# Mutating a minibinder against a bacterial TIGR04076 protein

The target is a bacterial protein of the TIGR04076 family, and the sequence used here may be a single domain of it.

Target sequence: MTKEVIRKYGERVGYSENELKIFHDGGHRIRQVERLSEASSLYTIEAEVVKACNCNSEHSIGQKFIIDVDGNFITKLCPKRMCVYLTSQLVVPVALINERLSEGLSPNDFHFMRYIRCPDTGVECLGYGEVTLKVQVVKRAKQK

The binder is a 71-residue helical miniprotein.

Starting sequence: SEIAEARRELLEALTEFVERLFRRRGWFNGMSPEDQRELARTEAQQAINNQGLQSAEDYRRAYDDLRAVLQ

Folding the sequences together gives this model.
């Protein structure tokens, strides 16, 4: 079971046999892949636009960015335009959520990094617009 | 001040978290330990600034969230 997850990962990312051997050394990378595989079957991360004013990328309240626990946007579930400056702010909160899931902590019992702001400061502060995301962990819908 | 001290503690804890994250991910490849910590501190500072925390209690609550994953 554990070896199969790692083998499938190596095939997906294209490791040669030598690279797979190197990847196995140390062990910490194996644990990371195993933990992400387990969490990925159970959860996604949702960043919802809860404030939007004058956004150049035209983000609007109610839009949702859906991210798997591996850090990939699930693009069919995301807005057509995805501002790189806004979405780059998700690196730390996604990492914190990953650590919570890895430690077996309640996925949503946190408040730090719950709300993420676009770096743009708004027209009154010499910027252009404003966007705020609310970040939370959502259980994947189970098929019947 | 109480607020400044609480912020300093949060910054230190978040810097440690970011250092661990980047090291585990291999994102520091080729960087000296000094440069690794400087980059992690910069990222942590920006993340804290993004939050707009106001009171010492706000900073301490954030610190508690980090301690849950740093242990």
């Amino acid at each position: 079971m554990t070896k199969e997850v790692i083998r499938k990962y190596g095939e997906r990312v294209g490791y040669s046999e030598n690279e797979l051997k190197i990847f196995h050394d140390g062990g910490h990378r194996i644990r990371q892949v195993e933990r992400l595989s387990e969490a990925s079957s159970l959860y996604t991360i949702e960043a919802e636009v809860v404030k939007a004013c004058n956004c150049n990328s035209e983000h609007s309240i109610g839009q949702k960015f859906i991210i798997d626990v591996d850090g990939n946007f699930i693009t069919k579930l995301c807005p057509k335009r995805m501002c790189v400056y806004l979405t780059s702010q998700l690196v730390v909160p996604v990492a914190l959520i990953n650590e919570r899931l890895s430690e077996g902590l309640s996925p949503n019992d946190f408040h730090f990094m719950r709300y993420i702001r676009c770096p743009d400061t708004g027209v009154e502060c010499l910027g252009y617009g404003e966007v705020t995301l609310k970040v939370q962990v959502v259980k994947r819908a189970k098929q019947k | 001040s109480e607020i400044a001290e609480a912020r300093r503690e949060l910054l230190e804890a978040l810097t440690e978290f970011v250092e661990r994250l980047f090291r585990r991910r291999g994102w520091f490849n080729g960087m000296s330990p000094e440069d690794q910590r400087e980059l992690a501190r910069t990222e942590a500072q920006q993340a804290i600034n993004n939050q707009g925390l106001q009171s010492a209690e706000d900073y301490r609550r954030a610190y508690d969230d980090l301690r849950a994953v740093l242990q």

The site on the target has three parts: a helical face that includes Val92, Ala95, Leu96 and Glu99, a loop carrying Phe112 and Met113, and a strand from Tyr115 to Arg117. The binder's first helix lies against the helical face, its second reaches the loop and strand, and its third sits mainly against the loop.

All structures and binding changes here are computed, and none is confirmed by measurement. Each variant is built on, and compared with, the best design so far, called the parent sequence.

## F17Y

The binder's Phe17, in the first helix, rests on the target's Ala95, Leu96 and Glu99. Carrying F17Y, the binder is predicted to underperform the parent sequence. It has no reliable pose to inspect, but the added hydroxyl may be hard to accommodate on this largely nonpolar patch.

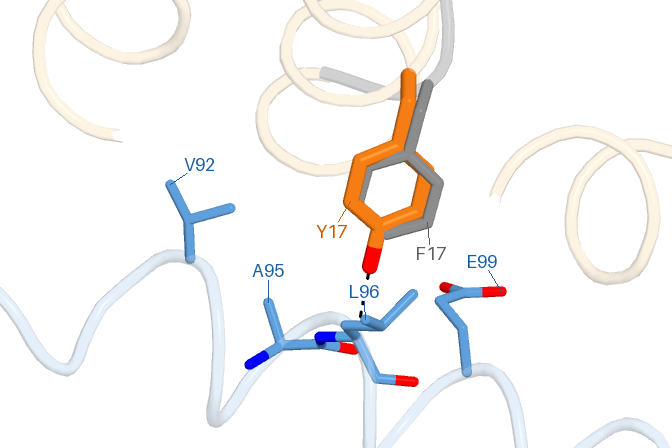
F17Y beside the target's Ala95, Leu96 and Glu99, with the old side chain in gray, the new one in orange and target residues in blue. Only one of the repeated predictions is pictured each time, with dashes for its possible hydrogen bonds; the description keeps to bonds found in a majority of the models.

## L66R

Leu66, in the binder's third helix, packs against the target's Phe112. Versus the parent sequence, the L66R variant is probably the weaker binder. Its placement is uncertain, though a long, charged side chain plausibly suits this greasy spot poorly.

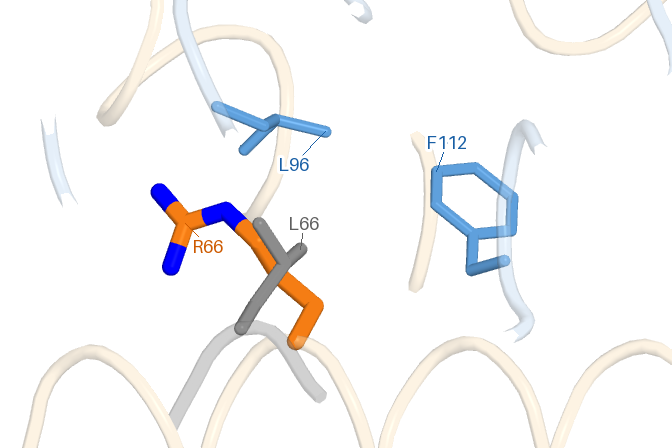
L66R with the target's Leu96 and Phe112.

## N50G, L66Q and V69L

The binder's Asn50, in the second helix, hydrogen-bonds with the target's Arg117. Leu66 touches the target's Phe112, and Val69 its Glu99 and Arg100. With all three mutated, the variant is expected to bind less strongly than the parent sequence. No dependable pose emerges, and the loss cannot be pinned on any one mutation.

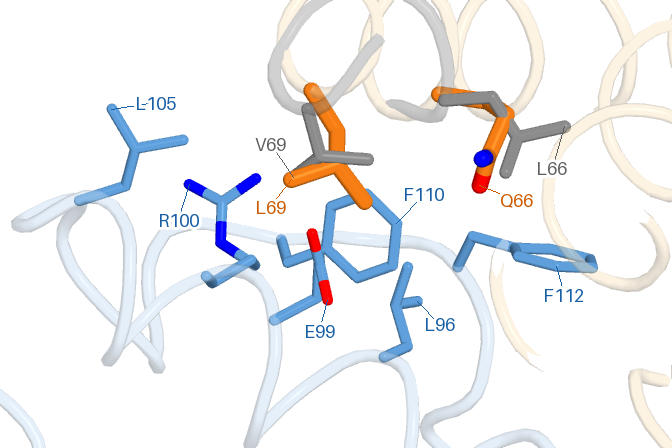
V69L and L66Q near the target's Leu96, Glu99, Arg100 and Phe112.

## D65F, L66M and V69R

The binder's Asp65 lies against the target's Phe110 and Phe112 and hydrogen-bonds to the backbone of His111 and Phe112. Here it changes along with its third-helix neighbors, Leu66 and Val69. The predicted effect on binding is negative, again without a trustworthy pose. Phenylalanine cannot make aspartate's hydrogen bonds, but the other mutations may also contribute.

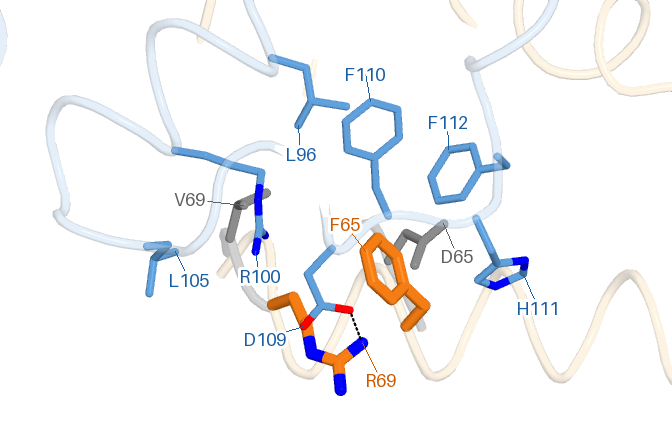
D65F and V69R near the target's Arg100, Phe110, His111 and Phe112.

## Q51L

Gln51, in the binder's second helix, packs on the target's Phe112 and Met113 and hydrogen-bonds to the backbone of Met113 and Tyr115. The Q51L variant underperforms the parent sequence in the prediction. The pose is unresolved, but leucine lacks the amide behind those bonds, which may account for the drop.

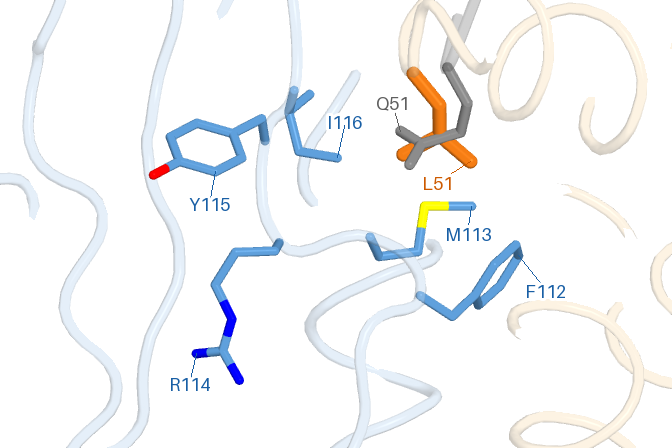
Q51L with the target's Phe112, Met113 and Tyr115.

## L21Y

Leu21, in the binder's first helix, touches the target's Ala95. Versus the parent sequence, L21Y is predicted to be a far stronger binder. Tyrosine keeps that contact and reaches the target's Asn98, packing against it and forming a hydrogen bond.

The binder's Phe22 and Ala47 also settle onto the target's Val91 and Val92, respectively, although Arg20 loses its salt bridge to the target's Glu99. A ring with a polar tip seems well suited to a spot where nonpolar surface meets an amide. L21Y joins the parent sequence.

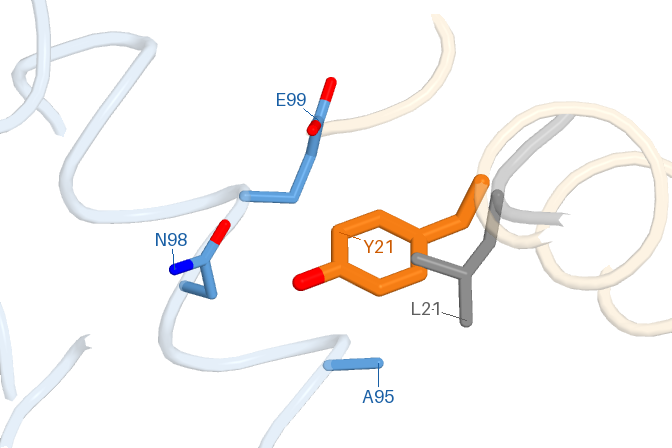
L21Y with the target's Ala95, Asn98 and Glu99.

## F17W, Y21F and V69L

The binder's Phe17, Tyr21 and Val69 all face the target's helix, with Tyr21 bonded to its Asn98. This variant is expected to bind far less strongly than the parent sequence, and it cannot be placed with confidence. Losing the tyrosine hydroxyl and crowding the helix with larger side chains are both possible causes.

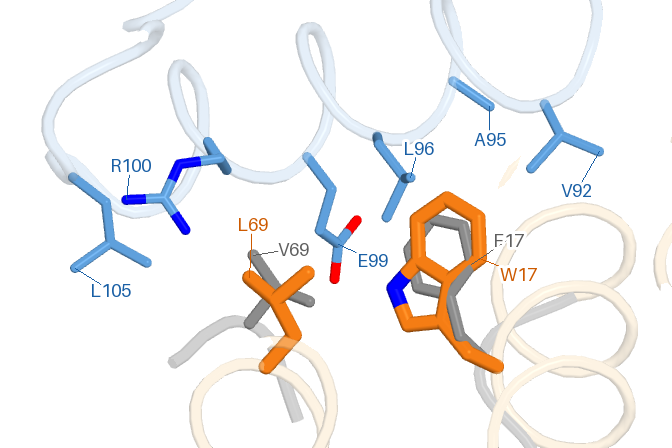
F17W and V69L near the target's Ala95, Leu96, Glu99 and Arg100.

## R20Q, L53I and R61N

In the binder, Arg20 now only grazes the target's Glu99, Leu53 sits in a loop with no lasting target contact, and Arg61 leans on the target's His111. The computed effect on binding is strongly negative. Asn61 still touches His111, Gln20 and Ile53 make no stable contact, and the binder's Asn50 gains a hydrogen bond to the target's Gln89. These modest shifts do not explain so large a loss.

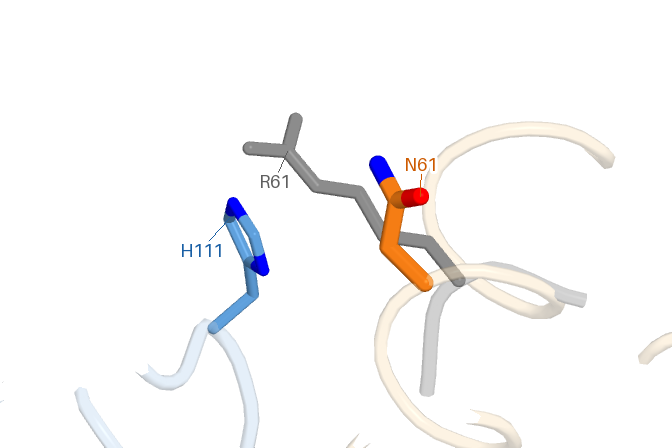
R61N beside the target's His111.

## L53M

This time the binder's Leu53, which makes no persistent contact, changes alone. With L53M, the binder roughly matches the parent sequence in predicted binding. Methionine reaches the target's Phe112, and the binder's Arg20 regains its salt bridge to the target's Glu99. Extra contacts evidently need not bring a gain, and the mutation is not kept.

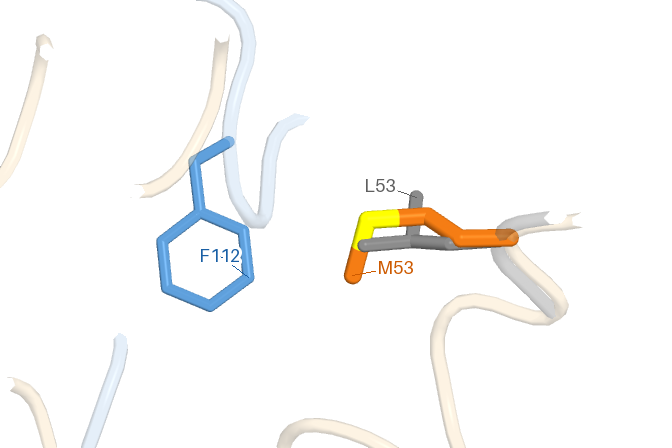
L53M beside the target's Phe112.

## F17I, Q51Y and R61G

Each binder helix receives a mutation: at Phe17 on the target's helical face, at Gln51 on its loop and strand, and at Arg61 on its His111. Versus the parent sequence, this is probably an equally good binder.

Ile17 still covers the target's Leu96 and Glu99, Tyr51 packs on its Phe112, Met113 and Tyr115 without glutamine's hydrogen bonds, and Gly61 loses contact. The binder's Arg20 forms salt bridges to the target's Glu99 and Glu103, while Tyr21 loses its hydrogen bond. Gains and losses may cancel, and the parent sequence stays.

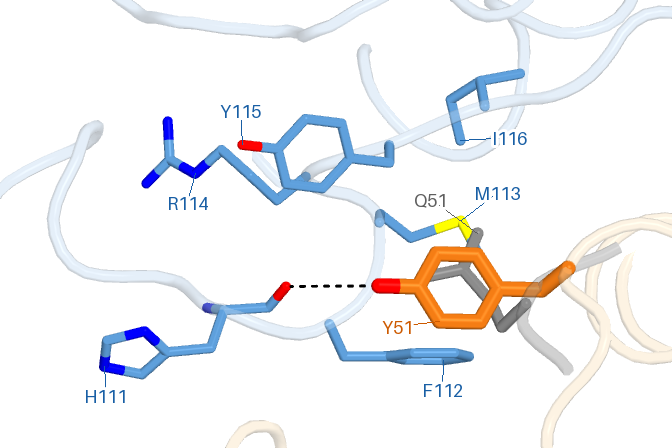
Q51Y with the target's Phe112, Met113 and Tyr115.

## N50M

The binder's Asn50 packs on the target's Ile116 and Arg117 and hydrogen-bonds with Arg117. The N50M variant is modelled to bind less strongly than the parent sequence. Methionine touches the target's Pro119 instead, and the binder's Asn49 also loses a backbone hydrogen bond to Arg117. The strand appears to favor a polar partner here.

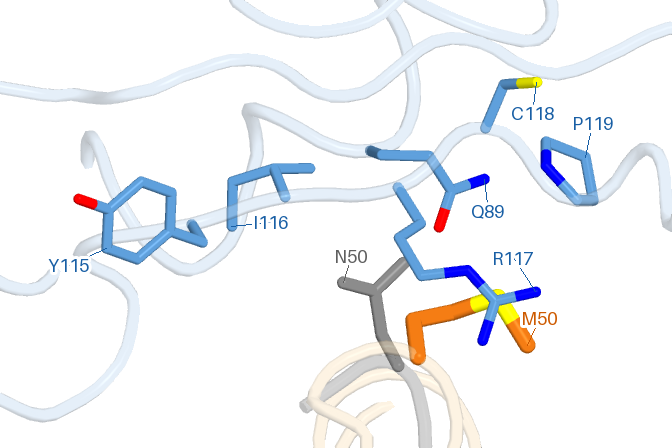
N50M with the target's Ile116, Arg117 and Pro119.

## D65L

The binder's Asp65, bonded to the backbone of the target's His111 and Phe112, now changes by itself. The predicted effect of D65L on binding is strongly negative. Leucine packs on the target's Asp109 and Phe110, and its backbone bonds to Arg100, but the original hydrogen bonds are gone. Since the two side chains are similar in size, the carboxylate is probably what matters.

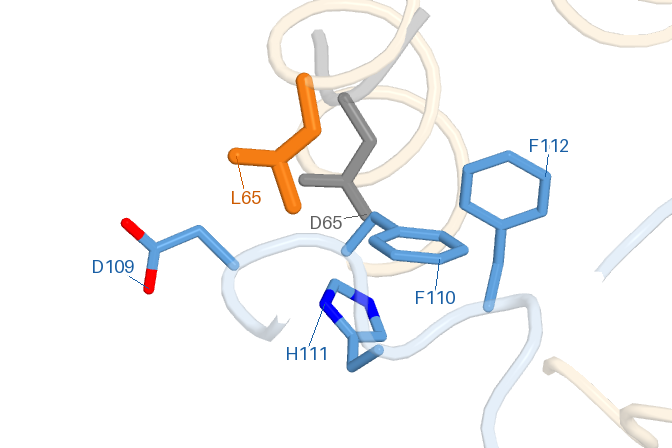
D65L with the target's Asp109, Phe110, His111 and Phe112.

## F17G

F17G removes the binder side chain that covers the target's Ala95, Leu96 and Glu99. The variant is computed to fall far short of the parent sequence, and no convincing pose is found. Glycine likely leaves a gap at the interface and may also destabilize the binder's helix.

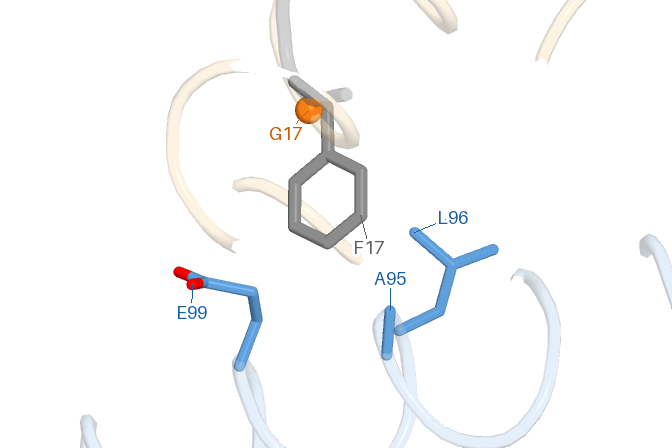
F17G with the target's Ala95, Leu96 and Glu99.

## Q51W

Tryptophan replaces the binder's Gln51, whose amide bonds to the backbone of the target's Met113 and Tyr115. Versus the parent sequence, Q51W is probably the weaker binder. The ring packs on the target's Leu96, Phe112 and Met113 but makes neither bond. The binder's Leu14 and Ala47 also lose their respective contacts with Phe112 and Met113, suggesting that the bulk disturbs nearby packing.

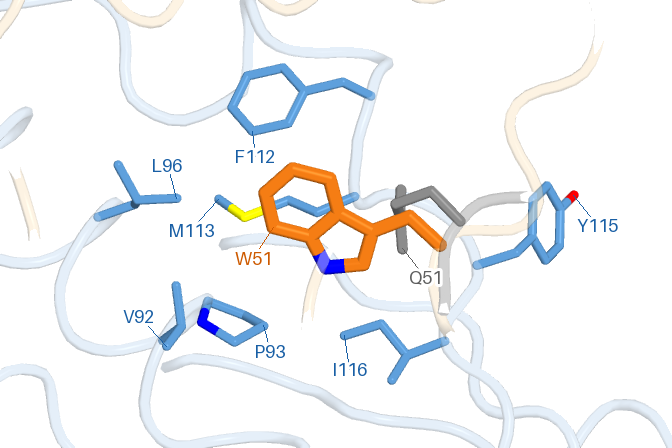
Q51W with the target's Leu96, Phe112, Met113 and Tyr115.

## Q51R

Arginine now takes the place of the binder's Gln51 against the target's Phe112 and Met113. This variant is expected to bind far less strongly than the parent sequence. Arg51 bonds to the backbone of Phe112 instead, and the binder's Asn49 and Asn50 lose their backbone hydrogen bonds to the target's Arg117. The long, charged side chain may be pushing the second helix off the strand.

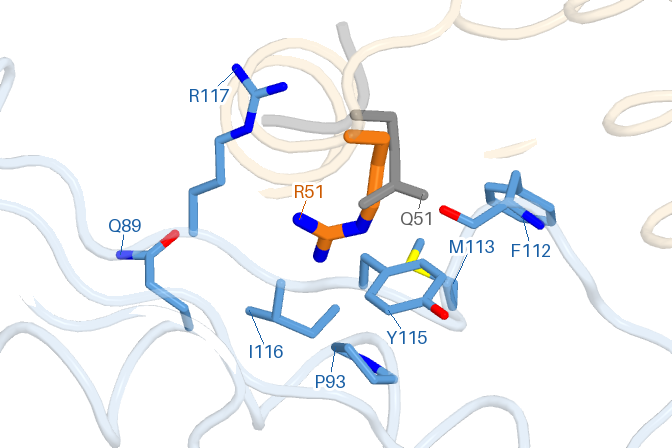
Q51R with the target's Phe112, Met113, Ile116 and Arg117.

## L66I

In the current parent sequence, the binder's Leu66 only brushes the target's Leu96. The computed effect of L66I on binding is positive. Isoleucine packs against both Leu96 and Phe112 of the target, so branching closer to the backbone seems to fit the space better while keeping it nonpolar. L66I is carried forward.

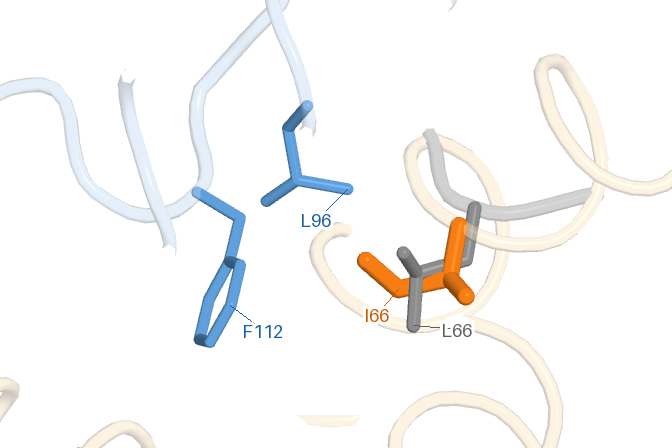
L66I with the target's Leu96 and Phe112.

## A47Q

Ala47, in the binder's second helix, sits against the target's Val92 and Met113. Carrying A47Q, the binder is predicted to underperform the parent sequence. Glutamine bonds to the backbone of the target's Gln89 and touches Pro93 and Met113, but leaves Val92. A small nonpolar residue probably fits this spot more snugly.

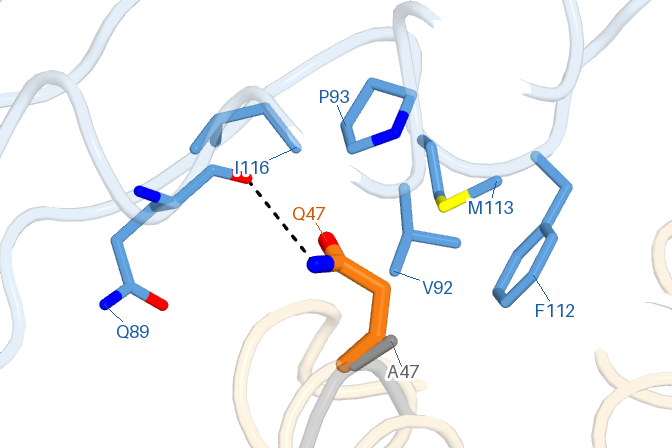
A47Q with the target's Gln89, Val92, Pro93 and Met113.

## E16L, F28I and N50Q

The binder's Glu16, in the first helix, and Phe28, in a loop, have no regular contact with the target, while Asn50 bonds with the target's Arg117. Versus the parent sequence, this variant is probably the stronger binder.

Gln50 keeps the Arg117 hydrogen bonds, bonds to the target's Gln89 and packs on its Ile116, though the binder's Arg61 loses a hydrogen bond to the target's His111. Leu16 and Ile28 stay clear of the target. The longer amide is a plausible source of the gain, but no variant isolates it. All three mutations are kept.

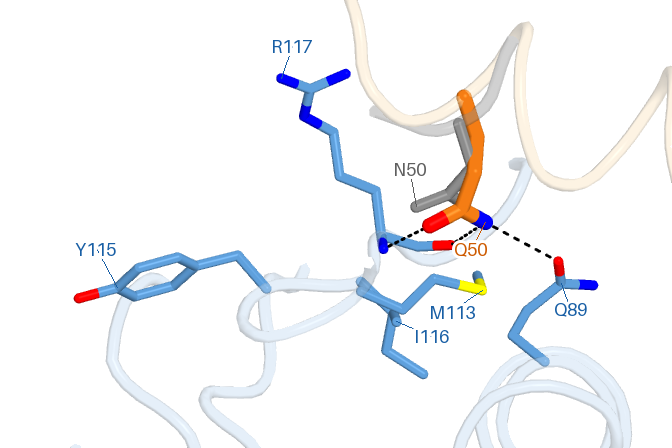
N50Q with the target's Gln89, Ile116 and Arg117.

## F17K

Lysine replaces the binder's Phe17 over the target's Ala95, Leu96 and Glu99. The variant is modelled to bind far less strongly than the parent sequence. Lys17 forms a salt bridge with Glu99 and still touches Leu96, but leaves Ala95. The binder's Arg24 loses its own bridge to Glu99, and Tyr21 its bond to the target's Asn98. The new charge pair apparently cannot make up for the lost ring and polar contacts.

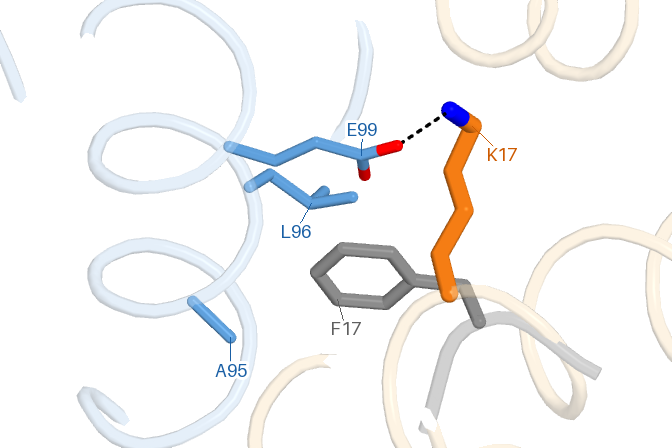
F17K with the target's Ala95, Leu96 and Glu99.

## The resulting design

The best design carries E16L, L21Y, F28I, N50Q and L66I. It has a confidently modelled interface and is predicted to bind far better than the starting design.

Final sequence: SEIAEARRELLEALTLFVERYFRRRGWINGMSPEDQRELARTEAQQAINQQGLQSAEDYRRAYDDIRAVLQ

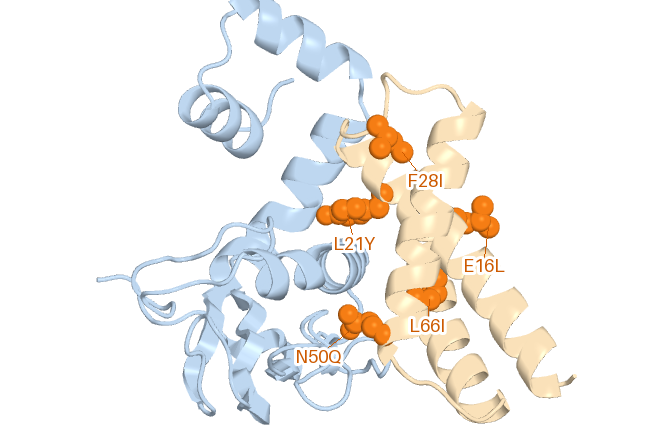
The whole final complex, with the target in pale blue, the binder in pale orange and side chains that differ from the start as orange spheres.

## What the target wants from a binder

On the target's helical face, the predictions favor nonpolar cover with polar contacts alongside. Phenylalanine suits binder position 17, with isoleucine tolerated in one combination. Tyrosine at 21, reaching the target's Asn98, gives the largest predicted step up. Alanine suits 47, and the binder's Arg20 and Arg24 pair with the target's Glu99.

Around the target's Phe112, the predictions favor close hydrophobic packing, notably isoleucine at binder position 66. The backbone of the target's loop and strand calls for hydrogen-bonding partners: aspartate at binder position 65, an amide at 50, and glutamine at 51, where tyrosine holds level only alongside other mutations.

The predictions argue against glycine, tyrosine or lysine at binder position 17, arginine at 51 or 66, and glutamine at 47. They also disfavor purely hydrophobic replacements at 50, 51 and 65, where new packing does not appear to repay the lost hydrogen bonds.